# Designing a minibinder for a LytTR-type domain

The target is an HTH LytTR-type domain-containing protein from Spirosomataceae.

Target sequence: MTAEIRLIGKRHVKPSEIVLLKADANYTEVSMEDGEQIIISKTLKEMEKTFTQYSFFRTHKSYMVNLDHISSIQMNGATKTVRLKNNLNAEISRRRKDAFLLAVRSRA

Starting minibinder: NQEESEEESEEEREEREKRERKVVEHLHKKLKRKKKKGKAHEISRRKLIAMLNFVLDFLEEVGDDKLAMELIQLVLRILAAQ

This is the structural model for those sequences.
Amino acid sequence: MTAEIRLIGKRHVKPSEIVLLKADANYTEVSMEDGEQIIISKTLKEMEKTFTQYSFFRTHKSYMVNLDHISSIQMNGATKTVRLKNNLNAEISRRRKDAFLLAVRSRA
Amino acid sequence: NQEESEEESEEEREEREKRERKVVEHLHKKLKRKKKKGKAHEISRRKLIAMLNFVLDFLEEVGDDKLAMELIQLVLRILAAQ
Repeated sequence: MTAEIRLIGKRHVKPSEIVLLKADANYTEVSMEDGEQIIISKTLKEMEKTFTQYSFFRTHKSYMVNLDHISSIQMNGATKTVRLKNNLNAEISRRRKDAFLLAVRSRA
Repeated sequence: NQEESEEESEEEREEREKRERKVVEHLHKKLKRKKKKGKAHEISRRKLIAMLNFVLDFLEEVGDDKLAMELIQLVLRILAAQ
């Protein structure tokens, strides 16, 4: 049984199909597992409410990642990043680093 | 298990339309600026297609909007140049 999430209007997707959500100005870009990108007229904060019950983590003001699609975590350098499926990347803010690492480790 | 009605109220629909219109306005301004600076090629094909789909969905609901039609033409012109 696979639950679906309503993104906007009549568009529904399975949580597993989403790799990354990125805030961009007054909209959110949703990057899908199949390579599609969807523009949603909701803020990332609003989208976060929908995803609280799934394996997503807000790594940064501008990024929310699907923990099930992490390929690697790069903590070397000034900017900490996480690499995801389809060679996508998201930043990890300094303030969220420890919580992010805990969330990742609790799943291993 | 929180299943809520997926039915959108009229008030929610009107608020969504207002937000979508602002996104159309933003995207139009952004693309015109990029084209003026000769930087339209920096926008990925994937993002251009996402913009096109967004605007087409918007037009399906509102029927006719001059700015949205201008945005469609601009996106298609940039895609053709790639």

All structures and binding effects here are computed, not measured, and may be mistaken.

## Contacts along the two helices

How does the starting binder, our first baseline, respond to Lys47→Thr + Phe54→Val?

Result: Computed binding goes down sharply, and no reliable pose emerges. In the binder's second helix, Lys47 forms salt bridges with target Asp24 and Glu29, while Phe54 rests against target Ile39 and Ser41. Losing the charge, the large ring or both could be responsible.

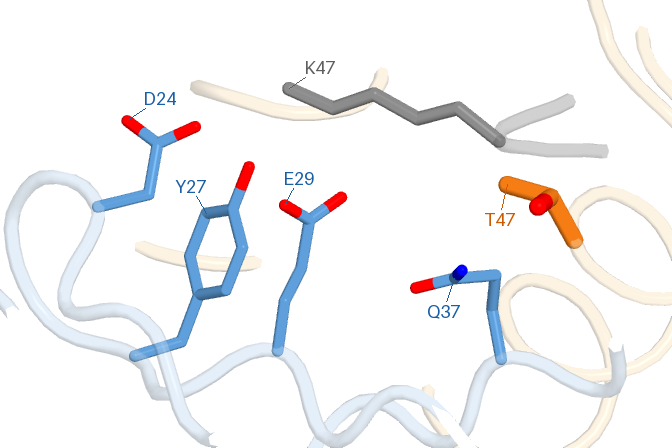
Lys47→Thr near target Asp24, Tyr27, Glu29 and Gln37, with the old side chain gray, the new one orange and target residues blue. Here and below, any dashes link polar atoms that lie close in one sampled model; the text counts only contacts that most of the models share.

What does Glu6→Asp + Arg16→Trp + Leu27→Ala do?

Result: The mutant is far inferior by the score and cannot be placed with confidence. Of the replaced residues, only Leu27, in the first helix, has a steady contact, with target Tyr27. Alanine may leave that ring uncovered, though a bulky Trp16 could also interfere.

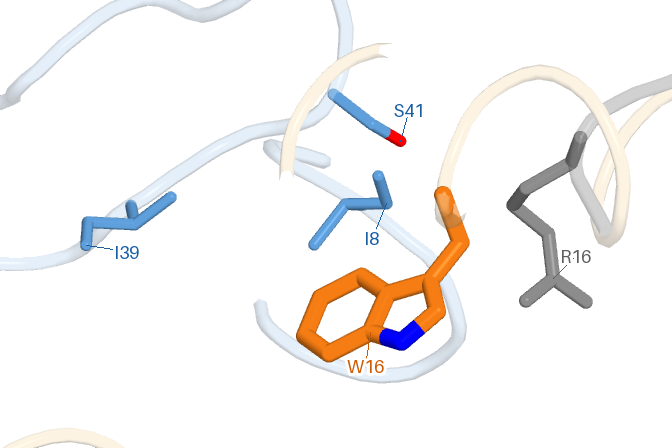
Arg16→Trp overlaid on the baseline pose, with target Ile8, Ile39 and Ser41.

How does Glu20→Arg + Lys22→Arg + Lys30→Ile fare?

Result: It underperforms badly in silico, with an uncertain pose. In the baseline, Glu20 grazes target Ser41, Lys22 makes a backbone hydrogen bond with target Asn26, and Lys30 pairs with target Asp24. Isoleucine cannot form that salt bridge, a plausible but unisolated cause.

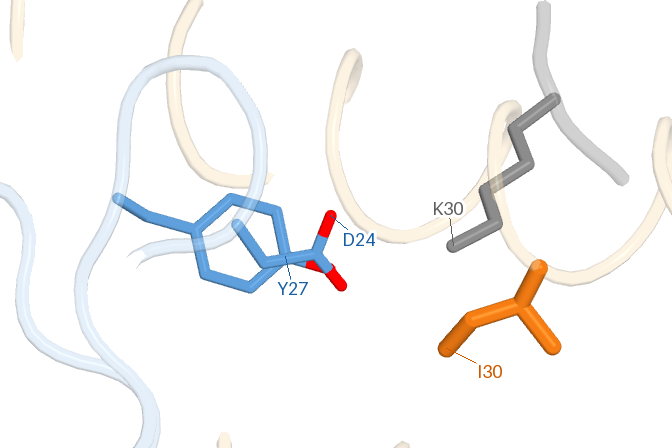
Lys30→Ile overlaid on the baseline pose, with target Asp24 and Tyr27.

What happens with Leu27→Ile + Phe54→Thr?

Result: The predicted effect is strongly negative, and no dependable complex forms. Both new side chains branch close to the backbone, which suits helices less well and may spoil the fit against target Tyr27 and Ile39.

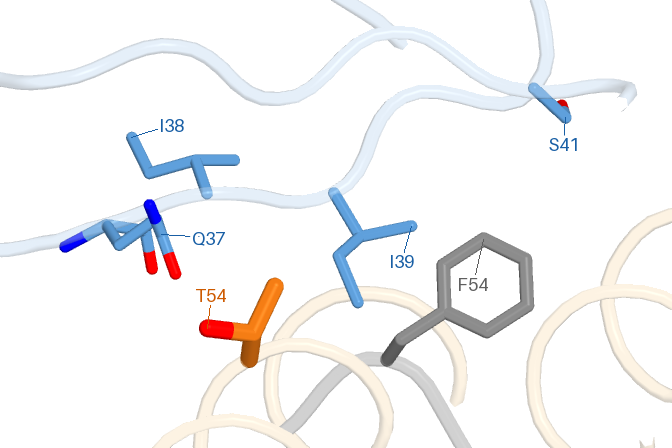
Phe54→Thr overlaid on the baseline pose, with target Gln37, Ile38, Ile39 and Ser41.

What follows from Glu6→Leu + Ala50→Met + Met51→Asp?

Result: Computed binding falls steeply, leaving the pose unresolved. Binder Ala50 sits against target Gln37 and Ile39, and binder Met51 also meets Ile39. Methionine may crowd the alanine's space, while aspartate brings a charge to a hydrophobic contact.

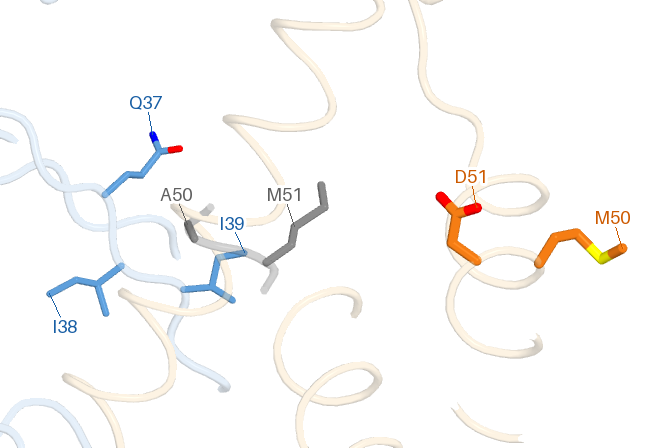
Ala50→Met + Met51→Asp overlaid on the baseline pose, with target Gln37, Ile38 and Ile39.

How does Glu6→Asp + Leu27→Asn + Lys47→Ile compare?

Result: It is much inferior by the score, with no trustworthy placement. Polar asparagine replaces the leucine against target Tyr27, and hydrophobic isoleucine replaces the lysine facing target Asp24 and Glu29. Either mismatch might suffice.

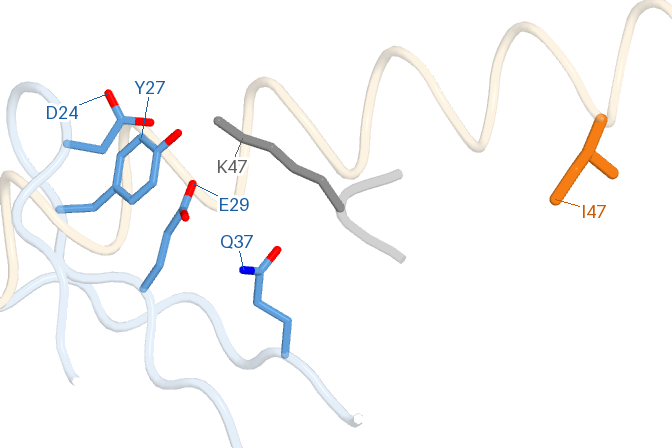
Lys47→Ile overlaid on the baseline pose, with target Asp24, Tyr27, Glu29 and Gln37.

What is the effect of Glu8→Gln + Phe54→Pro?

Result: The pair is predicted to weaken binding greatly, and the pose is uncertain. Binder Glu8 has no steady contact, so suspicion falls on proline, which removes the ring from target Ile39 and Ser41 and tends to disrupt helices.

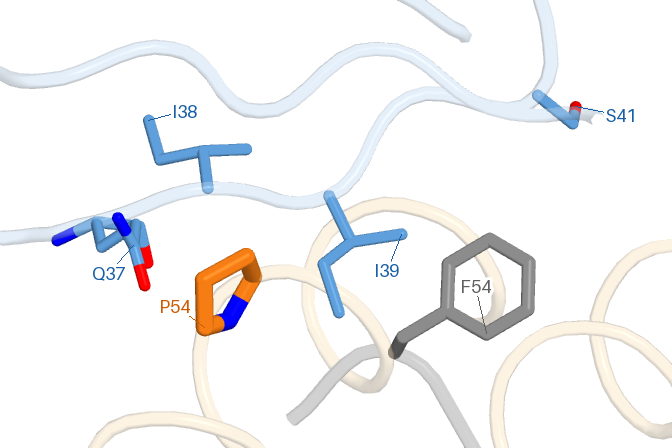
Phe54→Pro overlaid on the baseline pose, with target Gln37, Ile38, Ile39 and Ser41.

## The N-terminal loop and first helix

What does Glu3→Tyr + Ser5→Tyr do?

Result: The mutant outperforms the starting design in silico and becomes the baseline. Neither original loop residue holds a steady contact. Tyr3 makes none either, and Tyr5 only brushes target His12, so the contacts explain little of the gain.

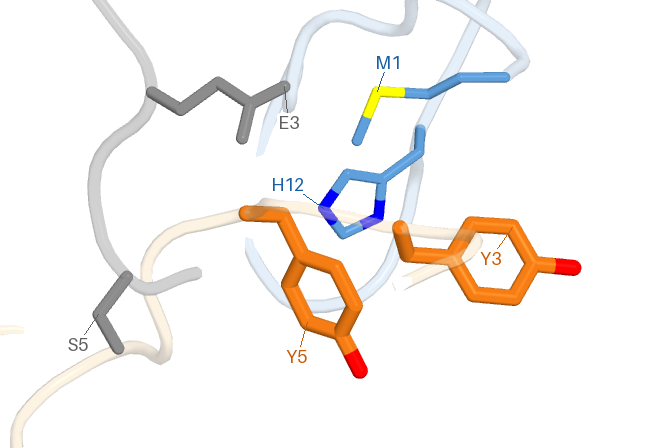
Glu3→Tyr + Ser5→Tyr with the old binder overlaid on the new pose, alongside target Met1 and His12.

How does Glu20→Met fare?

Result: Computed binding goes up, and Met20 is carried forward. Glu20 lightly touches target Ile8 and Ser41, whereas methionine grazes only Ser41. Meanwhile, binder Arg19 trades its hydrogen bond to the backbone of target Ser41 for a salt bridge with target Glu46. Removing a neighboring negative charge may free the arginine for this pairing.

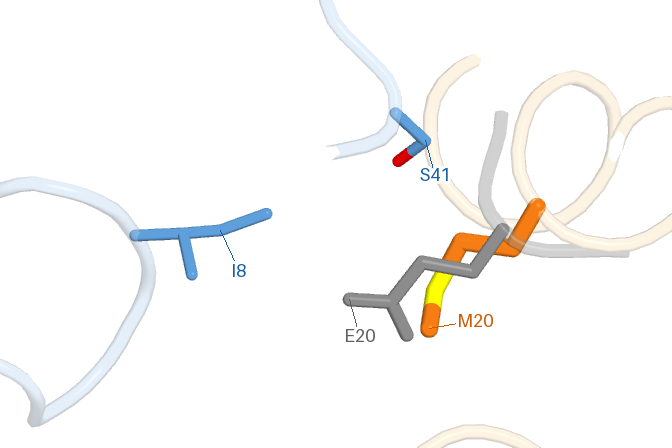
Glu20→Met with target Ile8 and Ser41.

What happens with Val23→Ala?

Result: The predicted effect is strongly negative. Valine nestles among target Asn26, Tyr27 and Ser41, but alanine reaches only Tyr27. The backbone hydrogen bond between binder Lys22 and target Asn26 also disappears, suggesting that valine's bulk helps seat this stretch of helix.

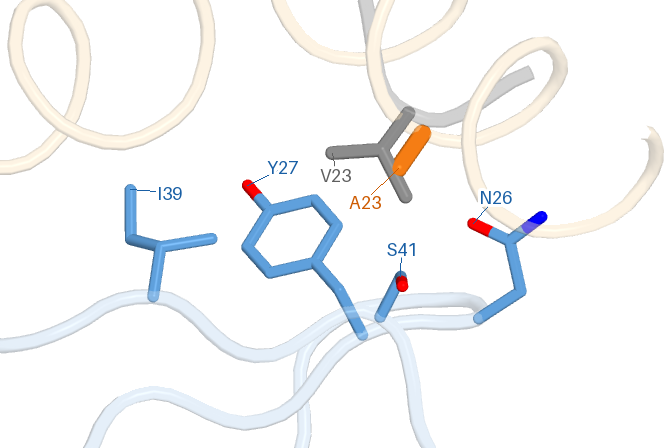
Val23→Ala with target Asn26, Tyr27, Ile39 and Ser41.

## The second helix and its neighbors

What follows from Lys47→Leu + Phe54→Glu?

Result: The mutant underperforms by a wide margin in silico and lacks a credible pose. In this baseline, Lys47 lies against target Glu29, forms a salt bridge with it and makes a backbone hydrogen bond with target Gln37. Leucine cannot pair charges, and glutamate is a poor partner for hydrophobic target Ile39.

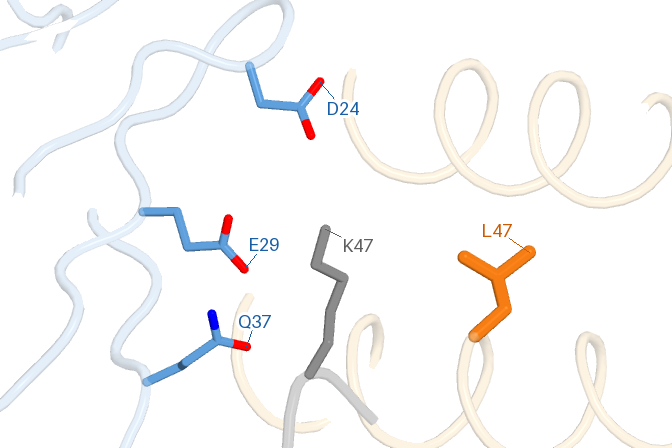
Lys47→Leu overlaid on the baseline pose, with target Asp24, Glu29 and Gln37.

How does Arg19→Lys + Arg46→Asn + Glu60→Gly compare?

Result: It is superior by the score, and all three mutations enter the baseline. Lys19 preserves the salt bridge with target Glu46. Binder Asn46 keeps the hydrogen bond to the backbone of target Gly35 but gives up arginine's packing against target Gly35 and Gln37. Binder position 60 has no steady contact before or after. The contacts do not account for the gain, and no single mutation can be credited.

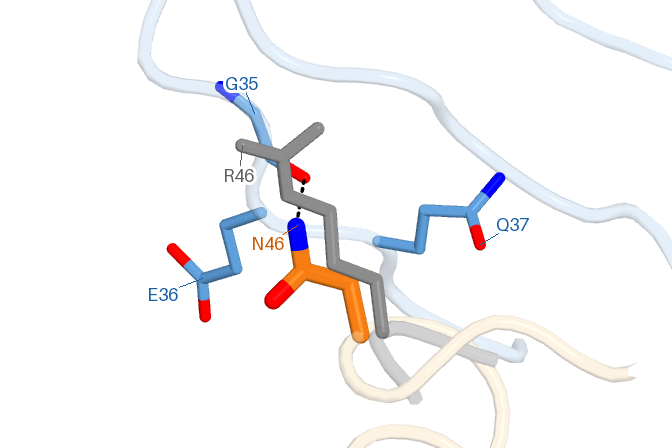
Arg46→Asn with target Gly35, Glu36 and Gln37.

## The loop and contacts around target Tyr27

What is the effect of Glu6→Pro + Lys22→Ala + Leu27→Ile?

Result: Computed binding drops heavily, and the model finds no reliable placement. Binder Lys22 and Leu27 contact target Asn26 and Tyr27, respectively, while binder Glu6 has no steady partner. Leucine's particular shape may matter, but it is never changed alone.

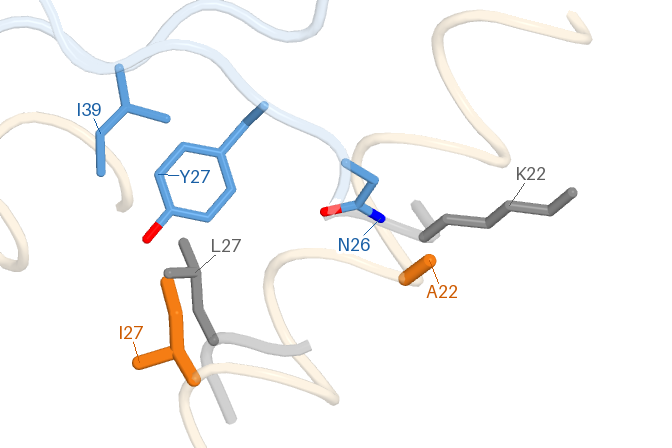
Lys22→Ala + Leu27→Ile overlaid on the baseline pose, with target Asn26, Tyr27 and Ile39.

What does Tyr3→Asp do?

Result: Computed binding is essentially unchanged, and the baseline keeps Tyr3. Neither residue contacts the target steadily, and a new hydrogen bond from binder Lys30 to target Tyr27 brings no clear benefit. The ring at position 3 appears dispensable.

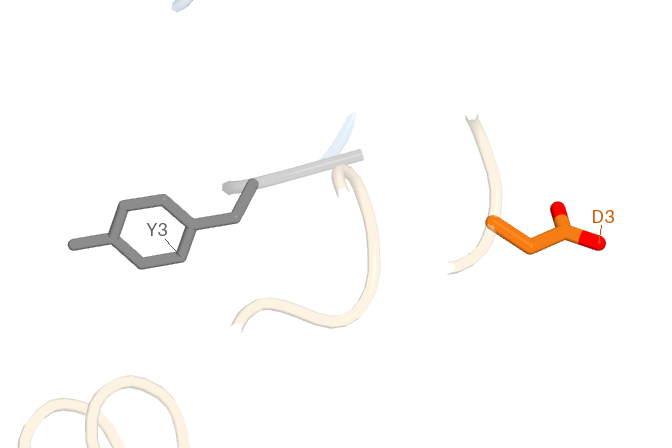
Tyr3→Asp with the old binder overlaid on the new pose and no target residue near enough to draw.

## The surface around target Ile39

How does Phe54→Tyr fare?

Result: It is predicted to weaken binding greatly. Tyrosine still lies against target Ile39 and Ser41, so the contacts alone give no explanation. Its added hydroxyl may be hard to accommodate or costly to shield from water.

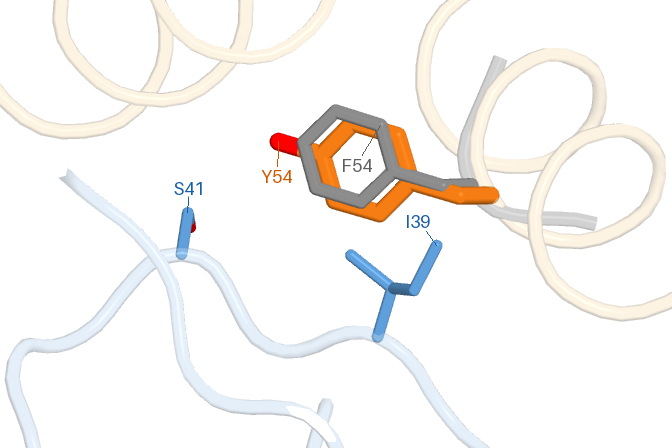
Phe54→Tyr with target Ile39 and Ser41.

What happens with Gln2→Asn + Tyr5→Phe + Phe54→Leu?

Result: The mutant is far inferior by the score. Binder positions 2 and 5 have no steady contacts in either version. Leu54 only skims target Ile39 and loses target Ser41, making it the likeliest cause.

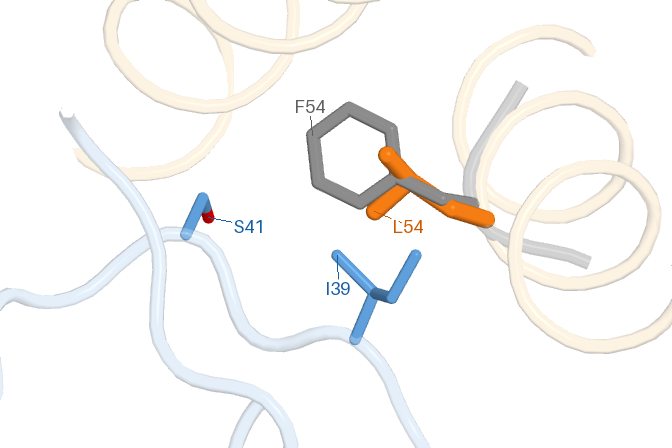
Phe54→Leu, within the triple mutant, with target Ile39 and Ser41.

What does Phe54→Leu do alone?

Result: The predicted effect is strongly negative, so this mutation suffices for a large loss. Leucine again just grazes target Ile39, and binder Met51 loses its contact there too. Together with the tyrosine mutant, this suggests that the site needs both phenylalanine's broad ring and its nonpolar tip.

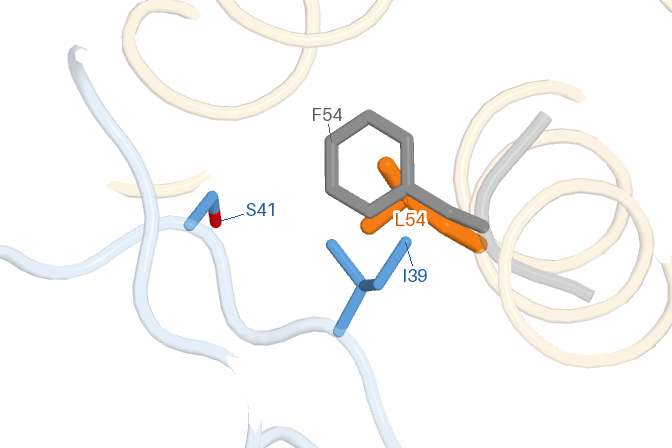
Phe54→Leu alone, with target Ile39 and Ser41.

How does Lys47→Arg + Met51→Gln + Phe54→Met compare?

Result: Computed binding goes down sharply, with no dependable pose. Arginine retains the charge but may not reproduce lysine's fit with target Asp24, Glu29 and Gln37. Beside target Ile39, glutamine adds polarity and methionine lacks a ring. Their separate contributions are unknown.

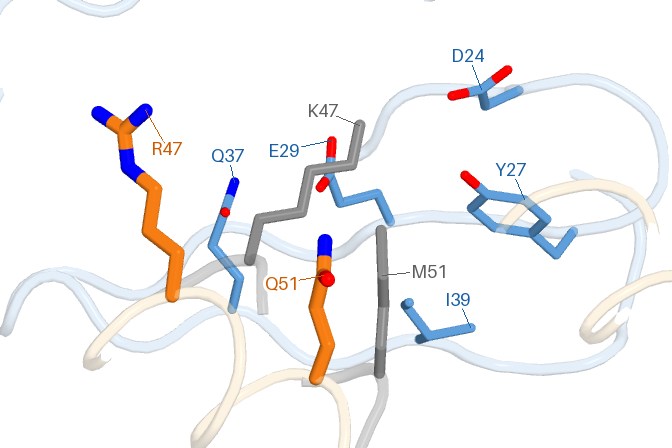
Lys47→Arg + Met51→Gln overlaid on the baseline pose, with target Asp24, Tyr27, Glu29, Gln37 and Ile39.

## What the target wants

The best design carries Glu3→Tyr + Ser5→Tyr + Arg19→Lys + Glu20→Met + Arg46→Asn + Glu60→Gly. It is far superior to the start by the score, and its interface is predicted with confidence.

Final sequence: NQYEYEEESEEEREEREKKMRKVVEHLHKKLKRKKKKGKAHEISRNKLIAMLNFVLDFLGEVGDDKLAMELIQLVLRILAAQ

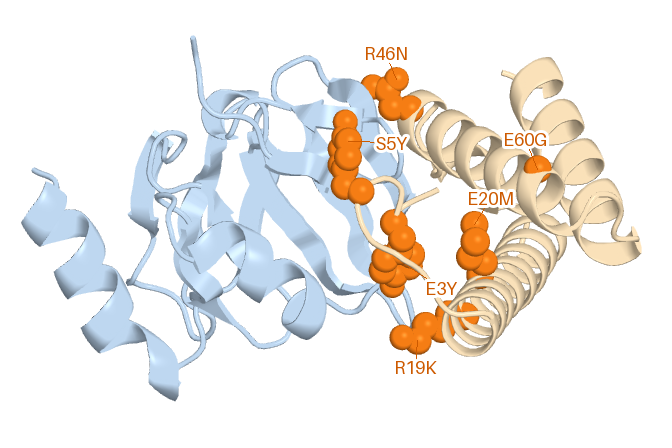
The whole final complex, with the target pale blue, the binder pale orange and side chains that differ from the start as orange spheres.

The predictions favor closely fitted packing flanked by complementary charges. Single mutations give the clearest evidence: keep binder Phe54 against target Ile39 and Ser41, keep binder Val23 among target Asn26, Tyr27 and Ser41, and prefer methionine to glutamate at binder position 20.

Modelled contacts and combined mutants also support binder His26 and Leu27 against target Tyr27, and a small Ala50 and nonpolar Met51 against target Ile39. Positive side chains suit binder positions 19, 30 and 47, facing target Glu46, Asp24 and the Asp24/Glu29 pair, respectively. Binder Lys22 and Asn46 add hydrogen bonds with target Asn26 and Gly35.

The predictions argue against shrinking binder Val23, replacing Phe54 even with tyrosine or leucine, and, less conclusively, removing the paired positive charges or putting polar groups into the hydrophobic contacts.